# Antibody Fv variants against a Mycobacteriales barnase inhibitor

The starting design was an antibody Fv modelled against a barnase inhibitor from Mycobacteriales. VH lay mainly across an alanine-rich helix, while VL met the neighboring loops.

Target sequence: MNKSVAVDLGGMSTTAQLHAALSAVFGFPHFYGGNYPALVDCWSSLRYPDDQMSELVLDSLEDCVELRVAGAGSCSEDVLHTLLSAVTAVNHRAKLNGLDDVILVELTDSR

Starting design: VH: QVQLVQSGAEVKKPGASVKVSCKASGYTSDTDFVHWVRQAPGQGLEWMGYILPFIPFTKYNEKFKGKATMTSDTSASTAYMELSSLRSDDTAVYYCAREQMGKPGLQYWGQGTTVTVSS VL: DIVMTQSPSTLSASVGDRVTITCKASQSVRTYLAWYQQKPGKAPKLLISDVSTLASGVPSRFSGSGSGTEFTLTISSLQPDDFATYFCQQNLFGQLTFGQGTKLEIK

The predicted pose of the binder on its target:
Amino acid sequence: MNKSVAVDLGGMSTTAQLHAALSAVFGFPHFYGGNYPALVDCWSSLRYPDDQMSELVLDSLEDCVELRVAGAGSCSEDVLHTLLSAVTAVNHRAKLNGLDDVILVELTDSR
Amino acid sequence: QVQLVQSGAEVKKPGASVKVSCKASGYTSDTDFVHWVRQAPGQGLEWMGYILPFIPFTKYNEKFKGKATMTSDTSASTAYMELSSLRSDDTAVYYCAREQMGKPGLQYWGQGTTVTVSS
Amino acid sequence: DIVMTQSPSTLSASVGDRVTITCKASQSVRTYLAWYQQKPGKAPKLLISDVSTLASGVPSRFSGSGSGTEFTLTISSLQPDDFATYFCQQNLFGQLTFGQGTKLEIK
């Protein structure tokens, strides 16, 4: 079954804030260094609970995260770019393995 | 280099509420996690939850959902923890502690706030 | 929830002794384990993070080891200042649990 996750980017000015928020929301492990490669690695492990790369996990290789993103209009360009680039990288890695997208992004109206 | 100063001791009657503050000074990051930990007299440490202030995001130990409410005022560099419907077994020392993302462990602790609930 | 169990609950030892405190997790916490020291009337103090990394200012007589579900804190030569209660703590996914504590009595 797909999982629904919300994140509010409103007022974020740094990518460090994005990484901290995603770490909290997904429950990334303590070694999470708050950087782009770490984000891509943790998200790529969502379908593989034995990797122990997040508290939030998907139940099967066909399940995905529906990521609801608020506040995209009021965060810095670097924050939004980092988020969307990481989603793209994770989904591309899944495609190379013959799987459907891991993360589906929905931009919402709330801030 | 970071100092956490908590509000002073409180004596309350059962049924009342209390709000404990934790003010940070020195170099801090808005991506730090602020944890709350309690210690009943003669007992061990019990994690209550954390707040990530700038979002904000809160994560509670299930035991304290509905009992504790964590908030923050980022402009004042202050975190708050409110306890509602106090009972005598809420008597404890309450600590705040900060954890830096990527640097594991609760490195910085407040001095503790004693909350005493007695009739 | 991950339960952390310390042994022994109380330990009596003499100055100069080698002391070992054990912490057991109900499921693997990999290497995400910390140790704290607490003296009466004071806040806890971080001793060790990531199983074996000494916090700043912690004497080298303190060491940690283990992985997965079993961990130890060792004091190689006990000093009078080491009278305290010691807690292990896991933080695999940001929901912390502490062990119940080990009271170290110097005698």

Numbering runs sequentially along each chain, not by an antibody scheme. VH Thr31, Leu52, Phe54, Ile55, Phe57 and Met101 covered the target helix from Ala16 to Val25. VL touched target loops around His30 and Gln52, and VH Lys59 formed a salt bridge with target Glu55. All structures and binding effects here came from computation, not measurement.

## VH phenylalanine 57 to tyrosine

VH Phe57, in CDR-H2, rested on target Ala24 and Val25. Swapping it for tyrosine was computed to be unfavorable, so the start remained the best design so far. No reliable pose emerged, leaving it a guess that the hydroxyl suited this nonpolar patch poorly.

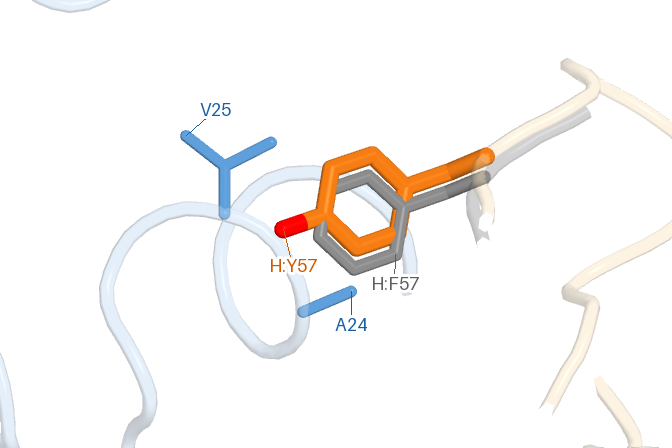
VH phenylalanine 57 to tyrosine, with the old side chain gray, the new one orange, and target Ala24 and Val25 blue. Here and below, any dashes link polar atoms that lie close in one sampled model; only those that persist from model to model count as bonds in the text.

## VH tyrosine 50 to phenylalanine

This CDR-H2 swap removed the hydroxyl from VH Tyr50, which only grazed target Ala24. The predicted effect was strongly positive, and the swap was carried forward. Both VH Phe50 and VH Phe33 now packed against Ala24. Losing the polar group probably let the rings settle around the alanine's methyl.

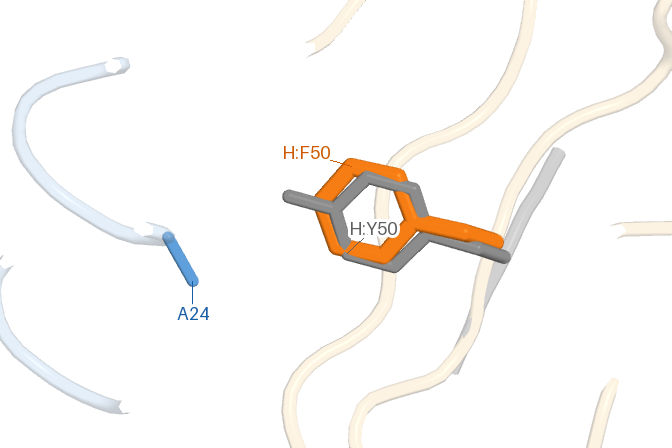
VH tyrosine 50 to phenylalanine, beside target Ala24.

## VH phenylalanine 50 to tyrosine and glutamine 100 to arginine

Tyrosine replaced VH Phe50, which lay against target Ala24, and arginine replaced VH Gln100, which had no lasting target contact. This design was expected to be a weaker binder than the best so far and was dropped. Arg100 found no steady partner, while Tyr50 and VH Phe33 lost their close fit to Ala24. The restored hydroxyl was the likely cause, though the arginine was never tested alone.

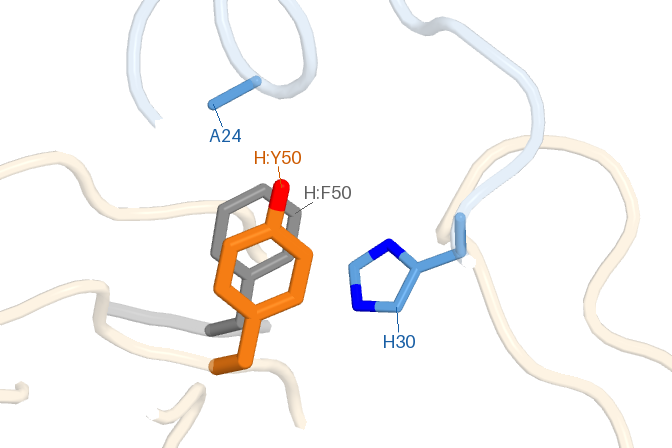
VH phenylalanine 50 to tyrosine, with target Ala24 and His30.

## VL asparagine 91 to serine

VL Asn91, in CDR-L3, lay against target His30 and hydrogen-bonded to it. Serine was predicted to be harmless but no better, and was not kept. It hardly reached His30, although a new hydrogen bond from VL Gln95 to target Glu55 may have compensated.

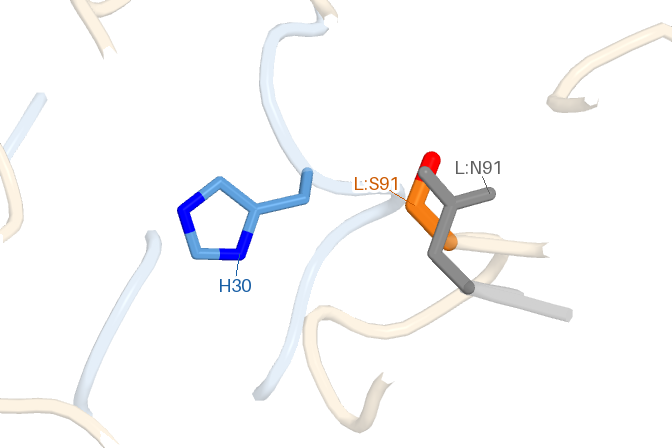
VL asparagine 91 to serine, near target His30.

## VH proline 104 to leucine

From CDR-H3, VH Pro104 also touched target His30. The predicted effect of leucine was neutral, and proline stayed. Leu104 only brushed the histidine, suggesting that this contact contributed little.

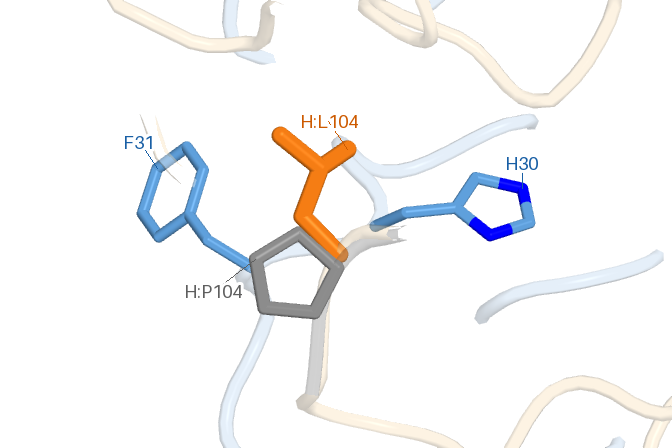
VH proline 104 to leucine, with target His30 and Phe31.

## VL glutamine 95 to arginine

VL Gln95, in CDR-L3, made only marginal contact with target Glu55. Arginine was predicted to be advantageous and joined VH Phe50 in the best design so far. It packed against Glu55 and formed a salt bridge, plausibly because a longer, positive side chain could reach the carboxylate. VH Lys59 also gained a hydrogen bond to the backbone of target Ala24.

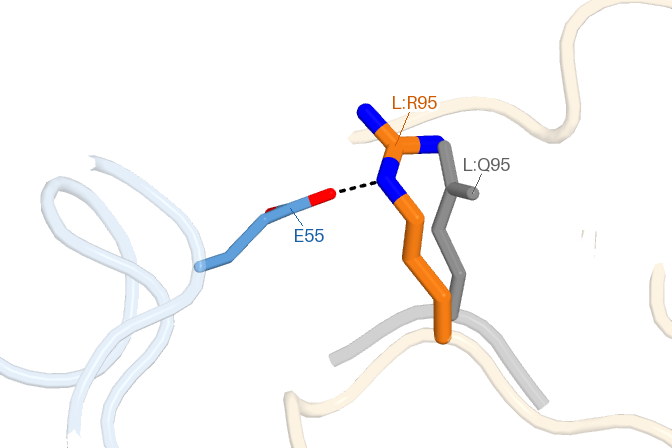
VL glutamine 95 to arginine, beside target Glu55.

## VH leucine 52 to isoleucine and VL arginine 95 to asparagine

Isoleucine replaced VH Leu52, which covered target Ala20, while asparagine replaced VL Arg95, the partner of target Glu55. The pair was computed to be highly unfavorable and was discarded. The arginine's salt bridge vanished, Ile52 merely skimmed target Ala24, and VH Phe33 and Phe50 lost their packing there. Lost charge pairing and a poorer helix fit could both have contributed.

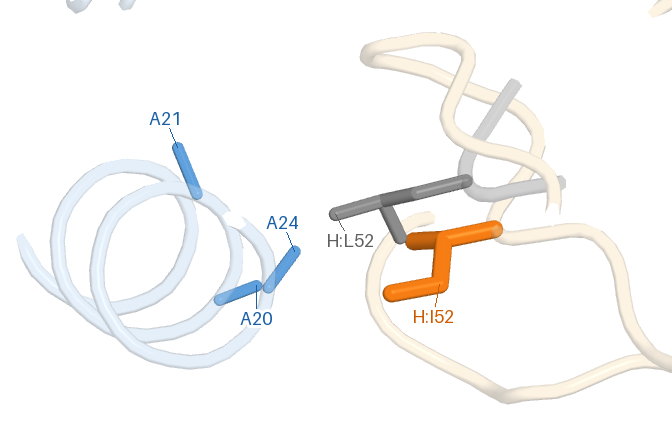
VH leucine 52 to isoleucine, with target Ala20, Ala21 and Ala24.

## VL phenylalanine 93 to histidine

VL Phe93 lay across target Gln52, Ser54 and Glu55. Histidine had a negative predicted effect and was not adopted. It retained those contacts and added a hydrogen bond to the backbone of target Gly27, so the contacts did not explain the result. Burying a more polar ring may have carried a cost.

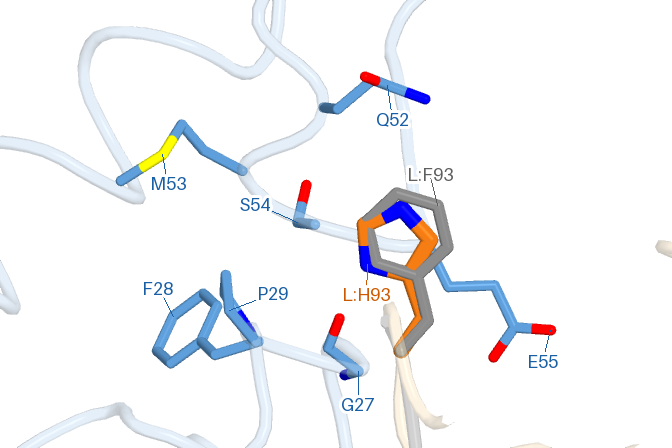
VL phenylalanine 93 to histidine, with target Gly27, Gln52, Ser54 and Glu55.

## VH threonine 31 to methionine

VH Thr31, in CDR-H1, nestled against target Ala16, Gln17 and Ala20. Methionine was predicted to be very damaging, so threonine stayed. Met31 touched only Gln17, VH Asp30 lost its hydrogen bond to that residue, and VH Phe50 and Lys59 lost contacts with target Ala24. The longer side chain probably disturbed how VH sat along the helix.

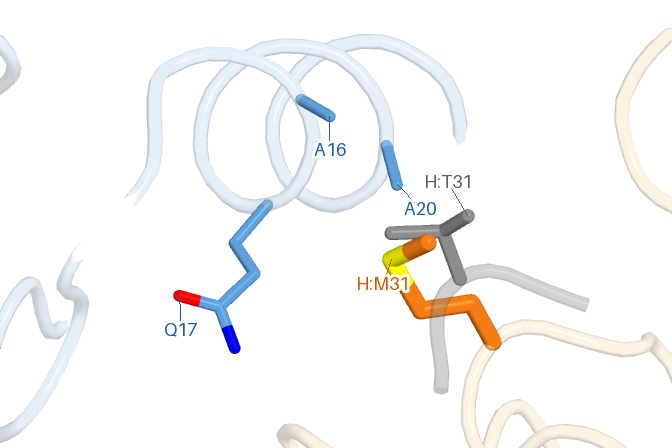
VH threonine 31 to methionine, near target Ala16, Gln17 and Ala20.

## VL tyrosine 32 to serine

VL Tyr32, in CDR-L1, leaned on target Pro29. Serine was predicted to be tolerated, without a gain, and was not retained. It just reached target Phe31. Elsewhere, VH Met101 met target Gly34 and VL Arg30 hydrogen-bonded to the backbone of target Asp51, perhaps offsetting the missing ring.

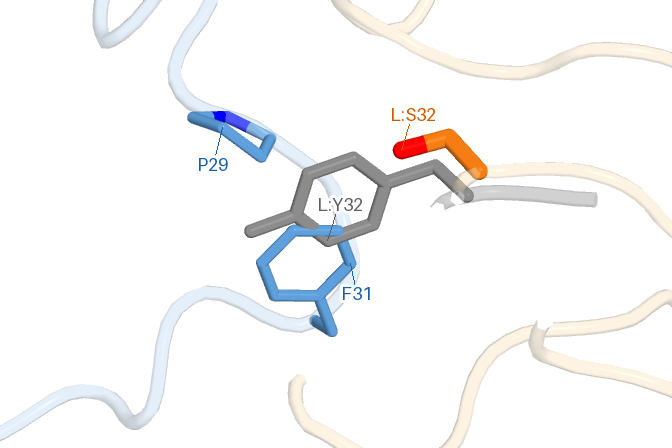
VL tyrosine 32 to serine, with target Pro29 and Phe31.

## VH leucine 52 to alanine

This swap shortened VH Leu52, the CDR-H2 residue over target Ala20. The design was expected to be a much weaker binder and was set aside. Ala52 made no persistent target contact. Because the target's alanines protrude so little, the binder apparently had to supply the bulk here.

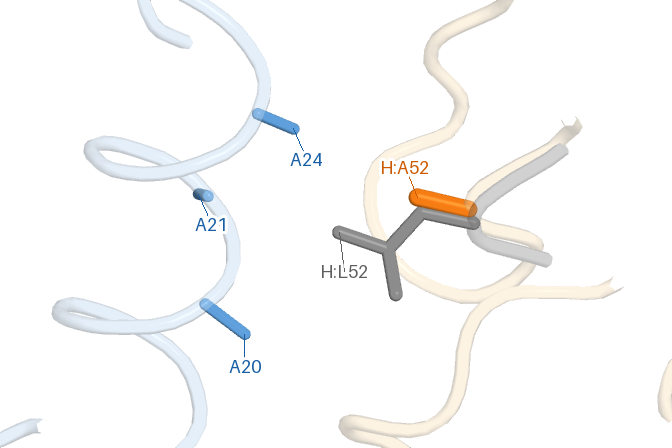
VH leucine 52 to alanine, near target Ala20, Ala21 and Ala24.

## VL serine 28 to aspartate

VL Ser28 hydrogen-bonded through its backbone to target Gln52. Aspartate was predicted to be harmful, and serine remained. The bond survived, although VL Arg95 lost its packing against target Glu55. The local contacts offered no clear explanation, but target Asp51 and Glu55 may have disfavored extra negative charge.

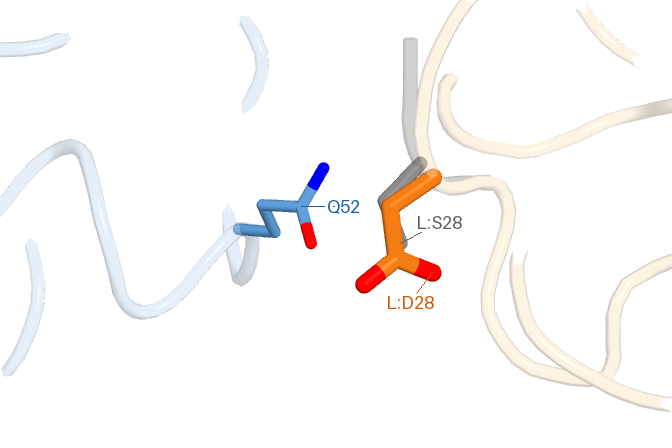
VL serine 28 to aspartate, beside target Gln52.

## VL tyrosine 32 to valine

Valine replaced the VL Tyr32 ring that rested on target Pro29. The swap was computed to be neither favorable nor unfavorable and was left out. Val32 packed against target His30 and Phe31, and VH Gly102 gained a backbone hydrogen bond with the target's own Tyr32. Gains and losses seemed to balance.

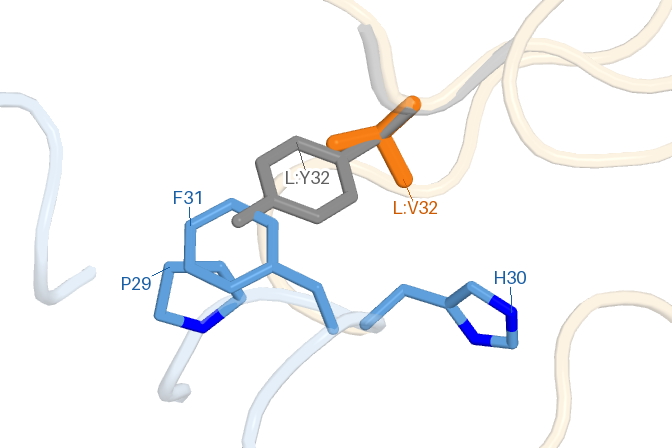
VL tyrosine 32 to valine, with target Pro29, His30 and Phe31.

## VH lysine 59 to isoleucine

VH Lys59 linked target Glu55, by a salt bridge, with the backbone of target Ala24, by a hydrogen bond. With isoleucine the predicted effect was strongly negative, so lysine was kept. Ile59 scarcely touched Ala24. Its hydrocarbon side chain could form neither polar interaction, which likely explained the loss.

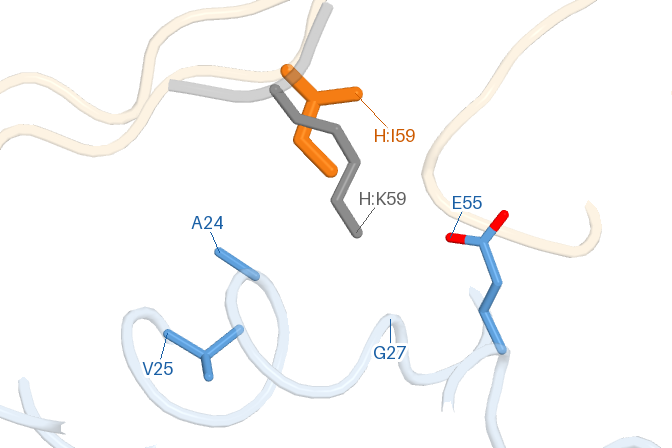
VH lysine 59 to isoleucine, with target Ala24, Val25, Gly27 and Glu55.

## VL arginine 30 to asparagine

VL Arg30 lay along target Gln52 and hydrogen-bonded to its backbone. Asparagine was computed to be unfavorable and went no further. It made only glancing contact with Gln52, presumably lacking the reach, and perhaps the charge, that this acidic stretch favored.

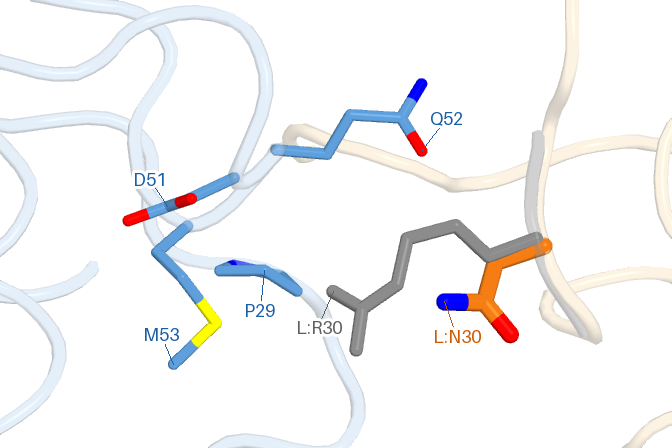
VL arginine 30 to asparagine, near target Pro29, Asp51, Gln52 and Met53.

## VH isoleucine 55 to asparagine and VL tyrosine 32 to glycine

Asparagine replaced VH Ile55, which touched target Ala21, and glycine replaced VL Tyr32, which touched target Pro29. Together they were predicted to be advantageous, and both entered the best design so far. Asn55 hydrogen-bonded to the backbone of target Asp8, while VH Leu52 took over Ala21. The Gly32 backbone hydrogen-bonded to target His30, possibly because removing the ring allowed a closer approach. Neither swap was tested alone, so the credit could not be divided.

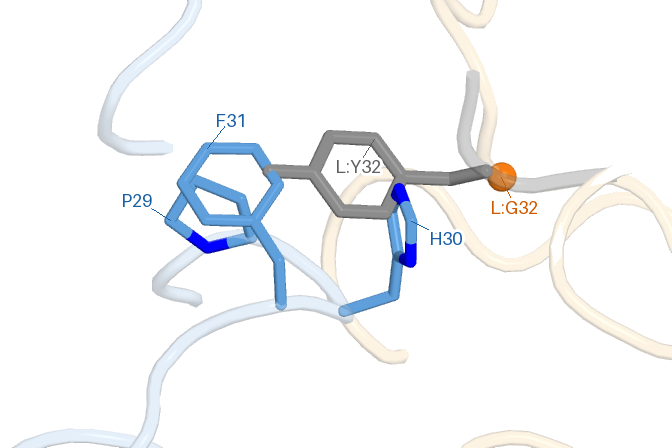
VL tyrosine 32 to glycine, with target Pro29, His30 and Phe31.

## VH methionine 101 to leucine

VH Met101, in CDR-H3, spanned target His19, Ala20, Tyr32 and Gly34. Leucine was predicted to be harmless but offered no advantage, so methionine stayed. Leu101 kept only His19 and Ala20, suggesting that covering the helix was enough here.

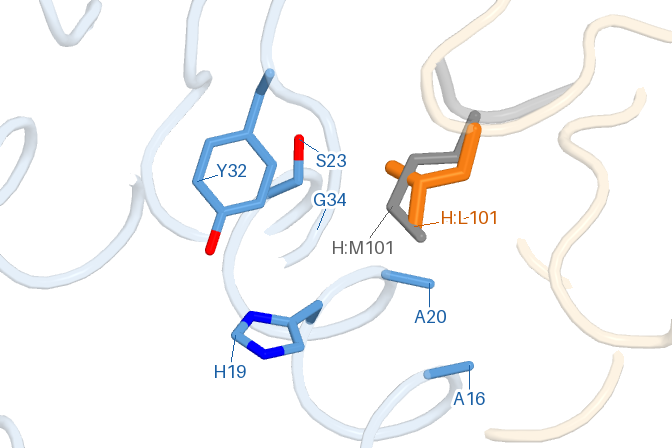
VH methionine 101 to leucine, with target His19, Ala20, Tyr32 and Gly34.

## VH phenylalanine 57 to valine

Valine took the place of VH Phe57 over target Ala24 and Val25. The predicted effect was neutral, and phenylalanine was retained. Val57 covered the same residues, and VH Lys59 gained a hydrogen bond to the Val25 backbone. Nonpolar character seemed to matter more than an aromatic ring.

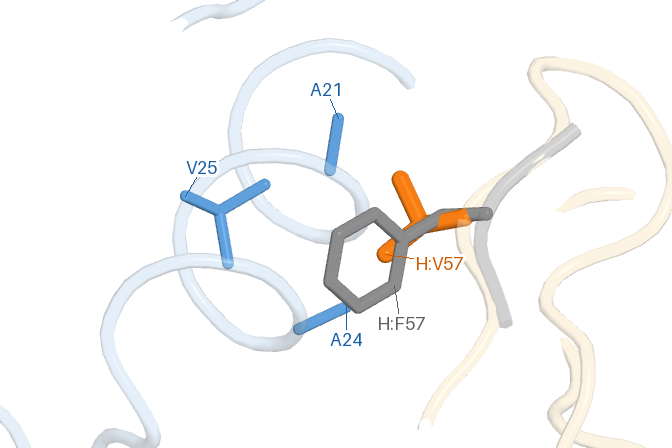
VH phenylalanine 57 to valine, near target Ala21, Ala24 and Val25.

## The final design

The best design overall combined VH tyrosine 50 to phenylalanine, VH isoleucine 55 to asparagine, VL tyrosine 32 to glycine and VL glutamine 95 to arginine. Its interface was modelled with confidence, and it was expected to be a much stronger binder than the start.

Final design: VH: QVQLVQSGAEVKKPGASVKVSCKASGYTSDTDFVHWVRQAPGQGLEWMGFILPFNPFTKYNEKFKGKATMTSDTSASTAYMELSSLRSDDTAVYYCAREQMGKPGLQYWGQGTTVTVSS VL: DIVMTQSPSTLSASVGDRVTITCKASQSVRTGLAWYQQKPGKAPKLLISDVSTLASGVPSRFSGSGSGTEFTLTISSLQPDDFATYFCQQNLFGRLTFGQGTKLEIK

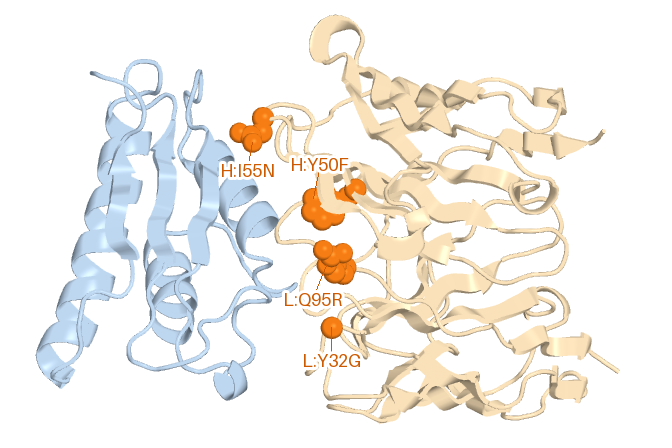
The final complex, with the target pale blue, the binder pale orange and side chains that differ from the start as orange spheres.

## What this target wants from a binder

On the target helix, the predictions favored a close, largely nonpolar fit from VH: compact Thr31, phenylalanine at 50 and leucine at 52. VH 57 accepted phenylalanine or valine, and VH 101 methionine or leucine.

Around target Asp51 to Glu55, they favored long, positive side chains at VH 59, VL 30 and VL 95, alongside VL Phe93. Near target His30, VL 32, VL 91 and VH 104 were more forgiving. VL Gly32 and VH Asn55 were favored as a pair.

The predictions argued against tyrosine at VH 50 or 57, a long side chain at VH 31, a small one at VH 52, histidine at VL 93, aspartate at VL 28, and removing the positive residues facing the target's acidic stretch.